# Nanobody mutations at a site on tRNA(adenine(34)) deaminase

How can a binder cover nonpolar side chains while accommodating the charged groups around them? This site on the tRNA(adenine(34)) deaminase of Oceanospirillaceae poses that problem: a helix and a neighboring strand and loop present aliphatic and aromatic surfaces among acidic residues and accessible backbone groups. All effects described here are computed from predicted structures and their interfaces, and neither structures nor outcomes are measured.

Target sequence: MDEYLSQGPASHCRDDIWARLCCQQALLALESGSYGVGAVIVDRSNELVCVAHNSVFSPGYQSGKHAEMEVLNILEQDFSHLKRHDLTLYVSLEPCLMCTGRILLSGIGQVRYLAKDKAGGFATHMHLLPPAWKNLASQLIVEHAKVDRFWSDLALTMVEEQSDQMRKKVVSAWQASVDERL

Starting nanobody: QVQLQESGGGLVQAGGSLRLSCAASGRTSRILLMGWFRQAPGKEREFVAAIYPVIDQTYDADSVKGRFAISRDNAKNTVYLQMNSLKPEDTAVYYCAATQRTARVDNPNKYDYWGQGTQVTVSS

Modelled complex:
């Protein structure tokens, strides 16, 4: 795990420093047995505000503990004085439907993702939203982070390497809940 | 999982300088934030300085701003606190702390790992 981070190039793209930190958080999630996704919030002065990672299996199964949800919880709990629209959210993987909705409600000004999620990503599909949500979306800038390809590739690797195992863990958690009712 | 070892404390005259070191061992790749706190007898633990070692972003308390500087050597998994223009009121036990999580850098309750402390005594 640590050798992936040590292999990263020296910063030369605008967002490489934040990509490194997102990937560090994603590795912590993997080591804890959850999806390898990390998130970082940065202010208008390009200074770190907070970080988090996916913790859906750390502990049990908690379906809402995505990296974006966790970092926004920290933001709202500990940094409520900051102007939301001035903040940028970096995330290693394109936000899903749930997290896109949370981001829209949060008032964050920008989202920058390291890797597109072709199967499950929603943040690049805002045109599919109902009208009230589209109004919120008009105030959000979503883009691919400007990073060395190394970081985008690492972000995908951390999600793809464990995808079958994670699916089995989710199904097992659903089955355990059903069995307990019997 | 992470162990912290402070060094460099001691007795120094007012106006002098001292450099504290905190060496981290164990699963150091998980460290997000490292900081220095201090505690004088009968007082609460006080924030001194903090650093995000991966991005080299630093913070220092107003009481030490301009006199103390935190830095890091990632190859040695070590952070330093350079203390200049020392005053008798800087006398305290200095603690290194680390965490894998963020919130406010000045909140000791957010740090998961703590060193044993090193005494700094500044004489008049």
């Amino acid at each position: 795990m640590d050798e992936y981070l040590s292999q990263g190039p020296a910063s030369h793209c605008r967002d490489d420093i934040w990509a490194r930190l997102c990937c560090q958080q994603a590795l912590l999630a993997l080591e804890s047995g959850s999806y390898g996704v990390g998130a970082v919030i940065v202010d208008r002065s390009n200074e770190l505000v907070c970080v988090a990672h996916n913790s859906v299996f750390s502990p049990g199964y908690q379906s809402g503990k995505h990296a974006e949800m966790e970092v926004l919880n920290i933001l709202e709990q500990d940094f409520s004085h900051l102007k939301r629209h001035d903040l940028t959210l970096y995330v290693s993987l394109e936000p899903c439907l749930m997290c896109t909705g949370r981001i829209l409600l949060s008032g964050i000004g920008q989202v920058r993702y390291l890797a597109k999620d072709k199967a499950g990503g929603f943040a690049t599909h805002m045109h599919l939203l109902p009208p009230a949500w589209k109004n919120l979306a008009s105030q959000l800038i979503v883009e691919h982070a400007k990073v060395d390809r190394f970081w985008s590739d690492l972000a995908l690797t951390m999600v793809e390497e464990q995808s079958d195992q994670m699916r089995k863990k989710v199904v097992s958690a659903w089955q355990a809940s059903v069995d307990e009712r019997l | 999982q992470v162990q912290l070892q402070e060094s460099g404390g001691g007795l120094v005259q007012a106006g002098g300088s001292l450099r504290l070191s905190c060496a981290a061992s164990g699963r150091t790749s998980r460290i997000l934030l490292m900081g220095w706190f201090r505690q004088a007898p009968g007082k609460e633990r006080e924030f001194v300085a903090a650093i995000y070692p991966v991005i080299d972003q630093t913070y220092d308390a107003d009481s030490v701003k301009g006199r103390f500087a935190i830095s890091r050597d990632n190859a040695k998994n070590t952070v330093y606190l350079q203390m200049n223009s020392l005053k008798p009121e800087d006398t305290a036990v200095y603690y290194c702390a680390a965490t894998q999580r963020t919130a406010r850098v000045d909140n000791p309750n957010k740090y998961d790992y703590w060193g044993q402390g090193t005494q700094v005594t500044v004489s008049s």

Numbering runs sequentially along each chain and follows no antibody scheme. Initially, the binder's CDR1 reaches target D2, Q24, L28, E31 and V51. CDR2 covers target I17, W18, R20, L21, E47 and L48, while CDR3 meets target C50, V51, D78 and F79. Every mutation is made in the template, meaning the best nanobody so far.

1. Should S29H with Y52G go into affinity maturation? No; the pair is predicted to undermine binding severely. In the template, S29 in CDR1 hydrogen-bonds to target D2 and has a backbone hydrogen bond with target Q24, while Y52 in CDR2 rests against target L48. The variant cannot be placed reliably on the target. Glycine removes an aromatic surface and may loosen the loop, but neither mutation can be blamed individually.

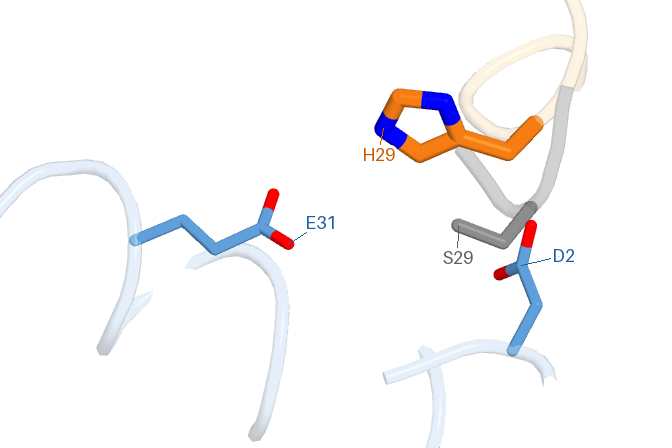
S29H is shown with target D2 and E31, with the old side chain gray, the new one orange and target residues blue. Throughout, dashed lines are the polar contacts of just the one model drawn; the description keeps to bonds found in a majority of the models.

2. Does the S29D variant show enhanced affinity over the template? No, its predicted affinity is comparable. Aspartate gives up the serine's hydrogen bonds with target D2 and Q24 and puts a negative charge near target E31. Both changes look unfavorable, so the unchanged outcome suggests that this CDR1 position contributes little.

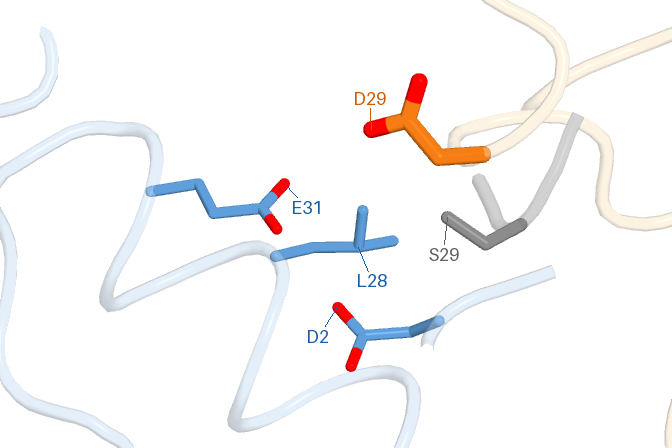
S29D is shown with target D2, L28 and E31.

3. Should I31V leave binding intact, or change it? The prediction leaves it intact. Isoleucine at this CDR1 position only grazes target Q24, and valine, one carbon smaller, does the same. There seems to be little contact to lose.

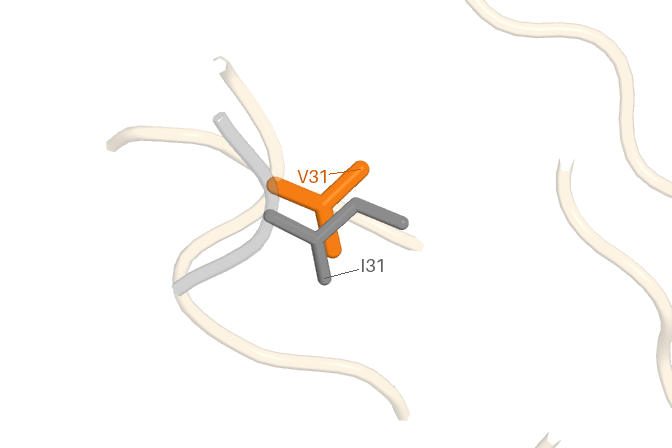
I31V is shown with no target residue close enough to be drawn.

4. Do Y59F and A103D belong in affinity maturation? They are optional; modelled binding seems unaffected. In CDR2, phenylalanine loses the tyrosine's faint contact with target L48. In CDR3, alanine's packing against target D78 gives way to neighboring negative charges, and binder R104 leaves target F79. Gains elsewhere may compensate: binder V54 reaches target I17, while binder Q100 meets target L28 and forms a backbone hydrogen bond with target Q25.

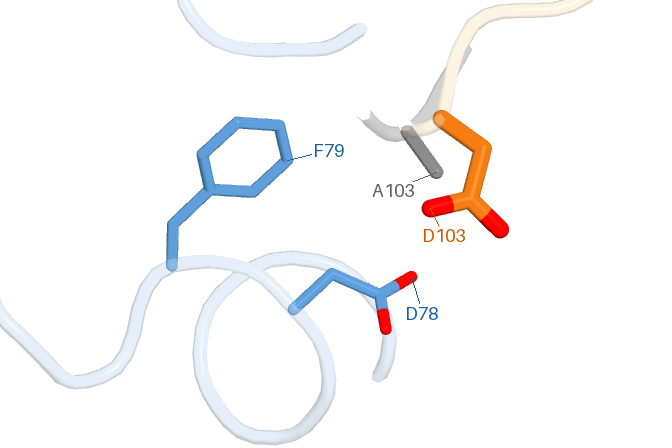
A103D is shown with target D78 and F79.

5. Does R30E with I55W enhance affinity over the template? No, predicted affinity is greatly diminished. R30 in CDR1 normally lies against target L28 and forms a salt bridge with target E31, while I55 in CDR2 nestles among target I17, W18, L21 and L48. No dependable binding arrangement emerges for the variant. Charge reversal could repel the target glutamate, and tryptophan could crowd the nonpolar patch, but their effects are not separated.

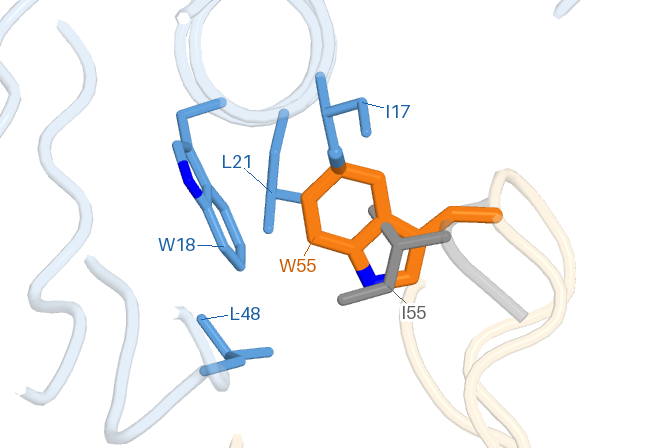
I55W is shown with target I17, W18, L21 and L48.

6. Would V54A with I55V preserve binding, or change it? It is predicted to preserve it. Both CDR2 side chains shrink: A54 loses the valine's contact with target R20 and only brushes L21, while V55 keeps target I17 and W18 but releases L21 and L48. Binder R30 gains a salt bridge with target D2, and binder Q57 settles against target L48, possibly offsetting the lost packing.

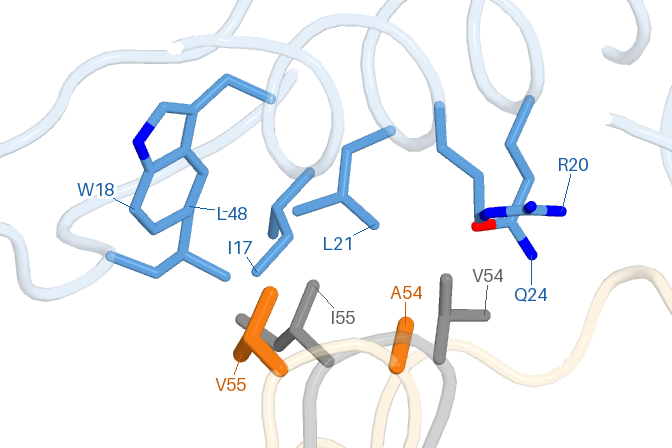
I55V and V54A are shown with target I17, W18, R20, L21, Q24 and L48.

7. Should R104P go into affinity maturation? It is optional; computed binding seems unaffected. Proline lies against target F79, as arginine does in the template. This CDR3 contact therefore appears to use the hydrocarbon part of the side chain, with no need for a positive charge.

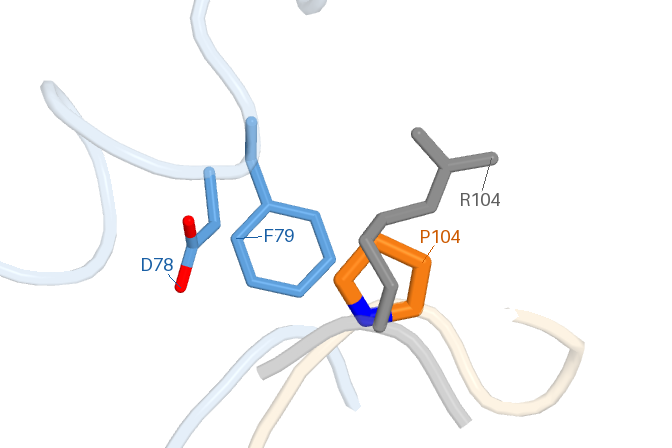
R104P is shown with target D78 and F79.

8. Does the variant with V54A and Q57W show enhanced affinity? No, its predicted affinity falls far below the template's. In CDR2, V54 normally contacts target R20, while Q57 lies along target E47 and hydrogen-bonds to the backbone of target L48. The variant's placement is too uncertain to assign contacts. Because V54A is tolerated alongside I55V, the bulky, rigid tryptophan is the likelier cause, although it is not tested alone.

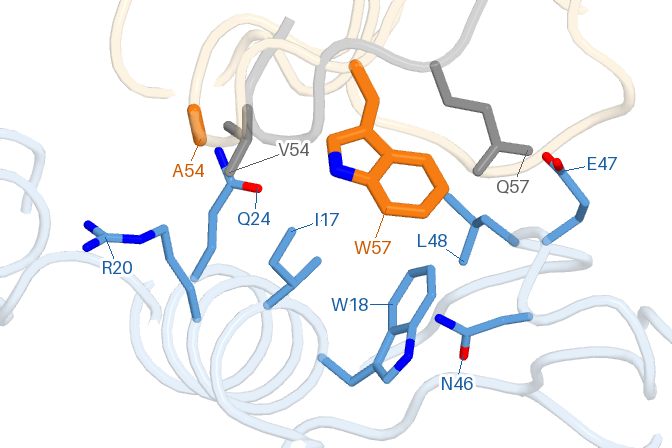
Q57W and V54A are shown with target I17, W18, R20, Q24, N46, E47 and L48.

9. Should I55Y leave binding intact, or change it? It is predicted to change it, much for the worse. Isoleucine fits against target I17, W18, L21 and L48, whereas tyrosine yields no trustworthy model of the complex. This single mutation pins the loss on binder position 55. Together with the valine and tryptophan variants, it suggests that the patch accepts compact aliphatic groups and has trouble accommodating large rings.

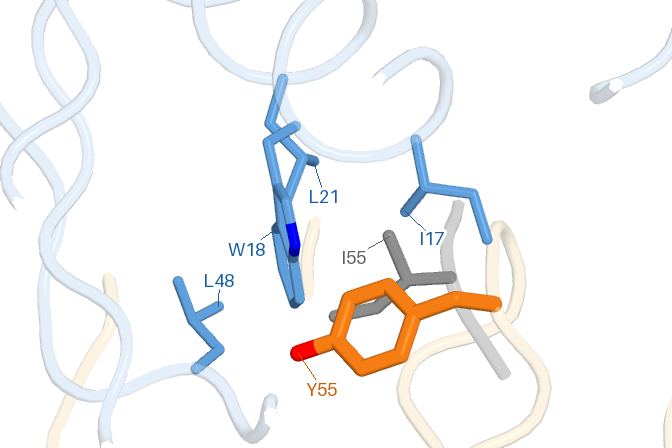
I55Y is shown with target I17, W18, L21 and L48.

10. Do S29T and L32F belong in affinity maturation? No; together they weaken predicted binding. In CDR1, threonine loses the serine's hydrogen bonds and only skims target D2. Phenylalanine keeps the leucine's contact with target V51 and adds target L21 and L48, but binder T102 loses target C50. Since S29D sheds the same bonds harmlessly, the ring may be disturbing the fit nearby, though the pair leaves this unproven.

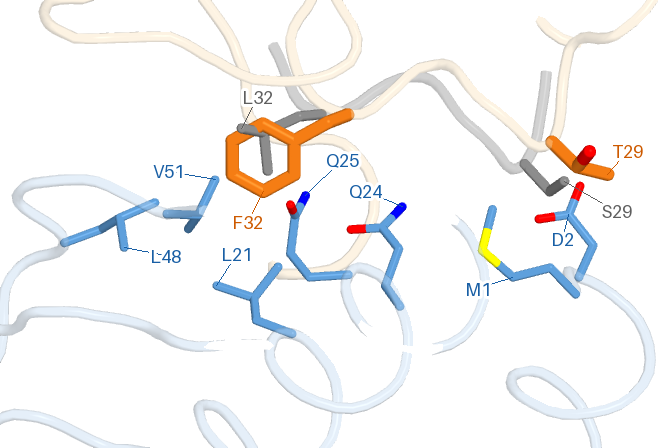
L32F and S29T are shown with target M1, D2, L21, Q24, Q25, L48 and V51.

11. Does R27K enhance affinity over the template? No, modelled affinity is comparable. Arginine in CDR1 forms a salt bridge with target E31, while lysine keeps the charge but finds no lasting partner. The bridge appears dispensable, perhaps because water competes well for charged groups at a protein surface.

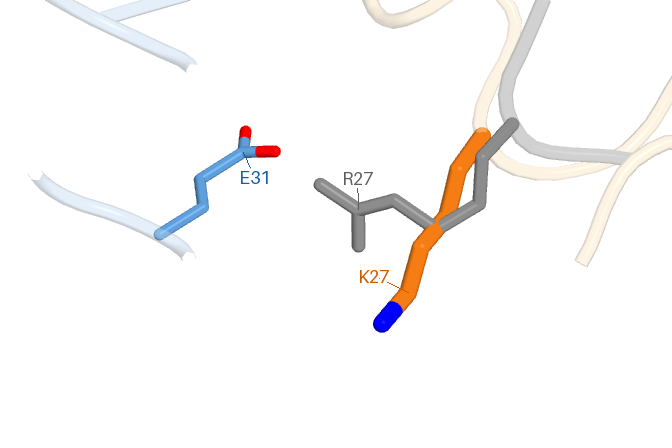
R27K is shown with target E31.

12. Would L32Y with I55R preserve binding, or change it? Predicted binding changes sharply for the worse. In the template, L32 touches target V51 and I55 covers the nonpolar patch around target W18, but the variant has no reliable bound position. Burying arginine's charge there would probably be costly, and tyrosine may add crowding in CDR1. Either or both could be responsible.

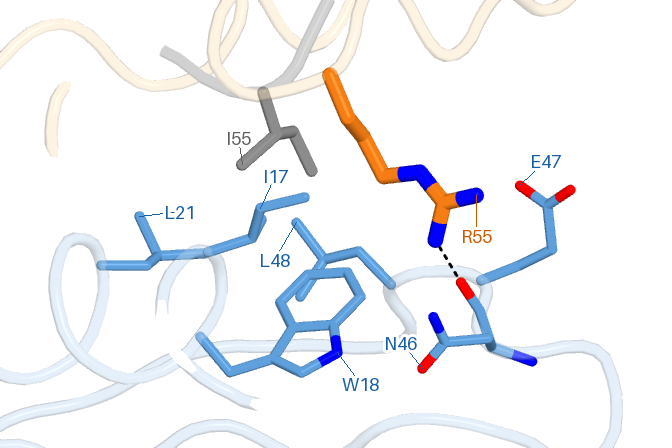
I55R is shown with target I17, W18, L21, N46, E47 and L48.

13. Should Y59S go into affinity maturation? Yes; it is predicted to boost binding, and this variant becomes the template. The CDR2 tyrosine makes only glancing contact with target L48, and serine has no persistent target contact. Binder T102 also loses its packing against target V51. These contacts do not explain the improvement.

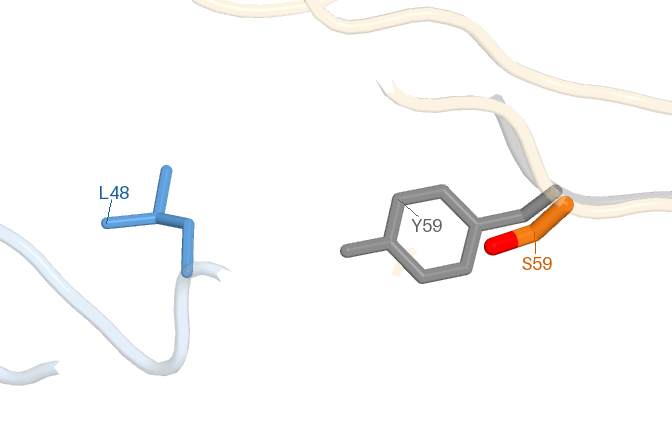
Y59S is shown with target L48.

14. Does V54I with Q57N enhance affinity over the Y59S template? No, computed affinity is diminished. V54 contacts target R20 and L21, whereas isoleucine contacts target L5, R20 and Q24. Asparagine, shorter than glutamine, loses both target E47 and the hydrogen bond to the L48 backbone. Binder I55 trades target W18 for R20, binder R27 loses its salt bridge, and binder T102 regains packing against target V51. A shift of CDR2 away from the target tryptophan may contribute, but neither mutation is isolated.

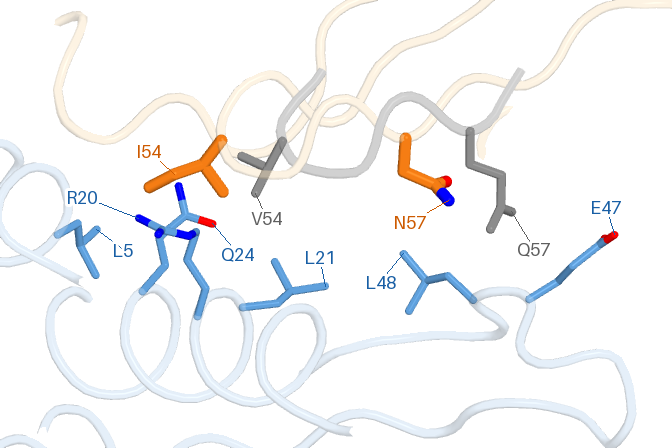
V54I and Q57N are shown with target L5, R20, L21, Q24, E47 and L48.

15. Should V54Q leave binding intact, or change it? Binding is expected to stay intact. Glutamine gives up the valine's packing against target R20 and L21 and makes only marginal contact with target Q24. Binder position 54 thus seems less demanding than its neighbor at 55. The template keeps valine.

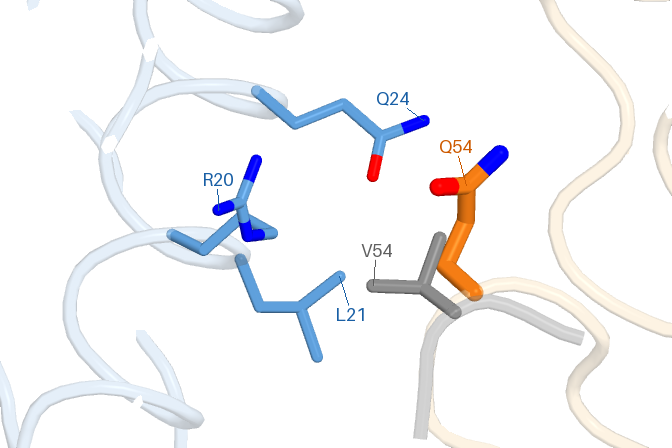
V54Q is shown with target R20, L21 and Q24.

16. Do T102S and A103I belong in affinity maturation? Yes; the pair strengthens predicted binding, and both join Y59S in the template. In CDR3, serine retains the threonine's contact with target C50 and its hydrogen bond to the backbone of target V51, and adds target I74. Isoleucine, like the alanine it replaces, only brushes target F79. Dropping a methyl while keeping the hydroxyl may ease the fit against the strand, but the gain belongs to the pair.

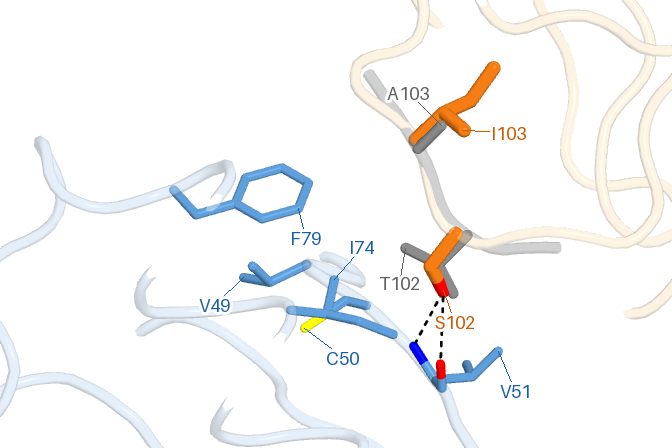
T102S and A103I are shown with target V49, C50, V51, I74 and F79.

17. Does Q57M with R104T enhance affinity over the template? Yes, predicted affinity is enhanced, and both mutations are kept. Methionine exchanges the glutamine's contacts with target E47 and L48, including the backbone hydrogen bond, for packing against target W18. Threonine retains just a trace of the arginine's contact with target F79. Binder R30 swaps its salt bridge with target E31 for a hydrogen bond to target H53, and binder V54 gains target Q24. Binder I55 and S102 lose target L48 and I74, respectively. A flexible, nonpolar methionine plausibly suits the tryptophan ring, though its share cannot be separated from that of R104T.

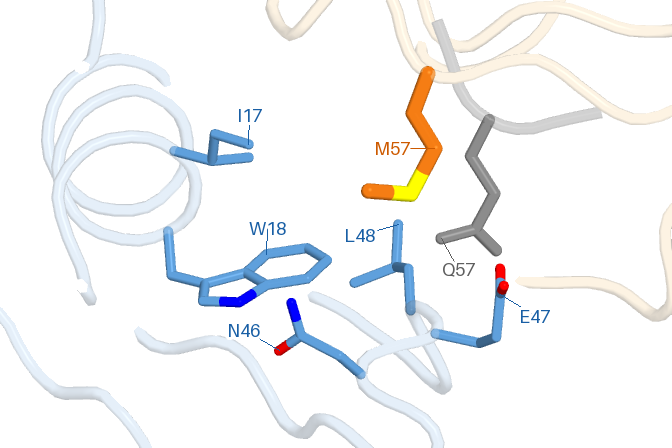
Q57M is shown with target I17, W18, N46, E47 and L48.

The best design overall carries Q57M, Y59S, T102S, A103I and R104T. Its predicted binding is far better than that of the starting nanobody, and its interface is modelled with confidence.

Final nanobody: QVQLQESGGGLVQAGGSLRLSCAASGRTSRILLMGWFRQAPGKEREFVAAIYPVIDMTSDADSVKGRFAISRDNAKNTVYLQMNSLKPEDTAVYYCAATQRSITVDNPNKYDYWGQGTQVTVSS

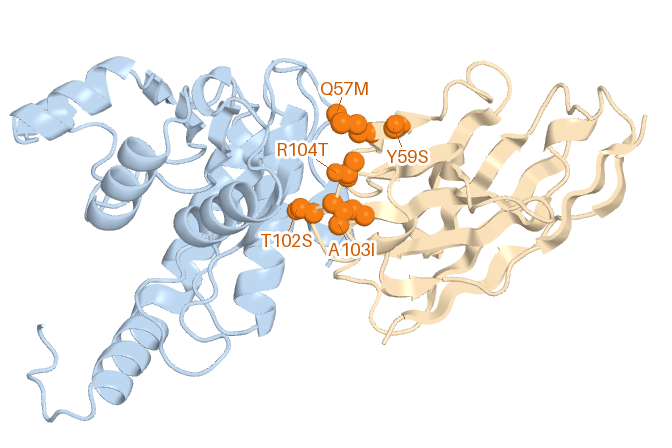
The whole final complex is shown with the target pale blue, the binder pale orange and the side chains that differ from the start as orange spheres.

What, then, does this target want from a binder? The predictions favor nonpolar side chains of moderate size against its helix. Binder I55 covers target I17, W18, R20 and L21, flanked by the more tolerant V54 and by M57 against target W18. At the strand, they favor a small hydroxyl-bearing residue at binder position 102, which bonds to the backbone of target V51 and lies against target C50 and F79. The evidence for M57 and S102 comes from their pairings with T104 and I103, respectively. Serine is also favored at binder position 59, for no evident contact reason.

The rest of the modelled interface uses binder L32 on target V51, binder Y52 on target L48, and binder R30, which lies along target L28 and hydrogen-bonds to target S32 and H53. Keeping these aliphatic, aromatic and long basic side chains is prudent, although each is replaced only in paired mutations. Neither the salt bridges to target E31 nor the hydrogen bonds of binder S29 appear essential.

The predictions argue most directly against tyrosine at binder position 55. Paired mutations also caution against tryptophan or arginine there, tryptophan or asparagine at 57, aromatic rings at 32, glycine at 52 and a negative charge at 30.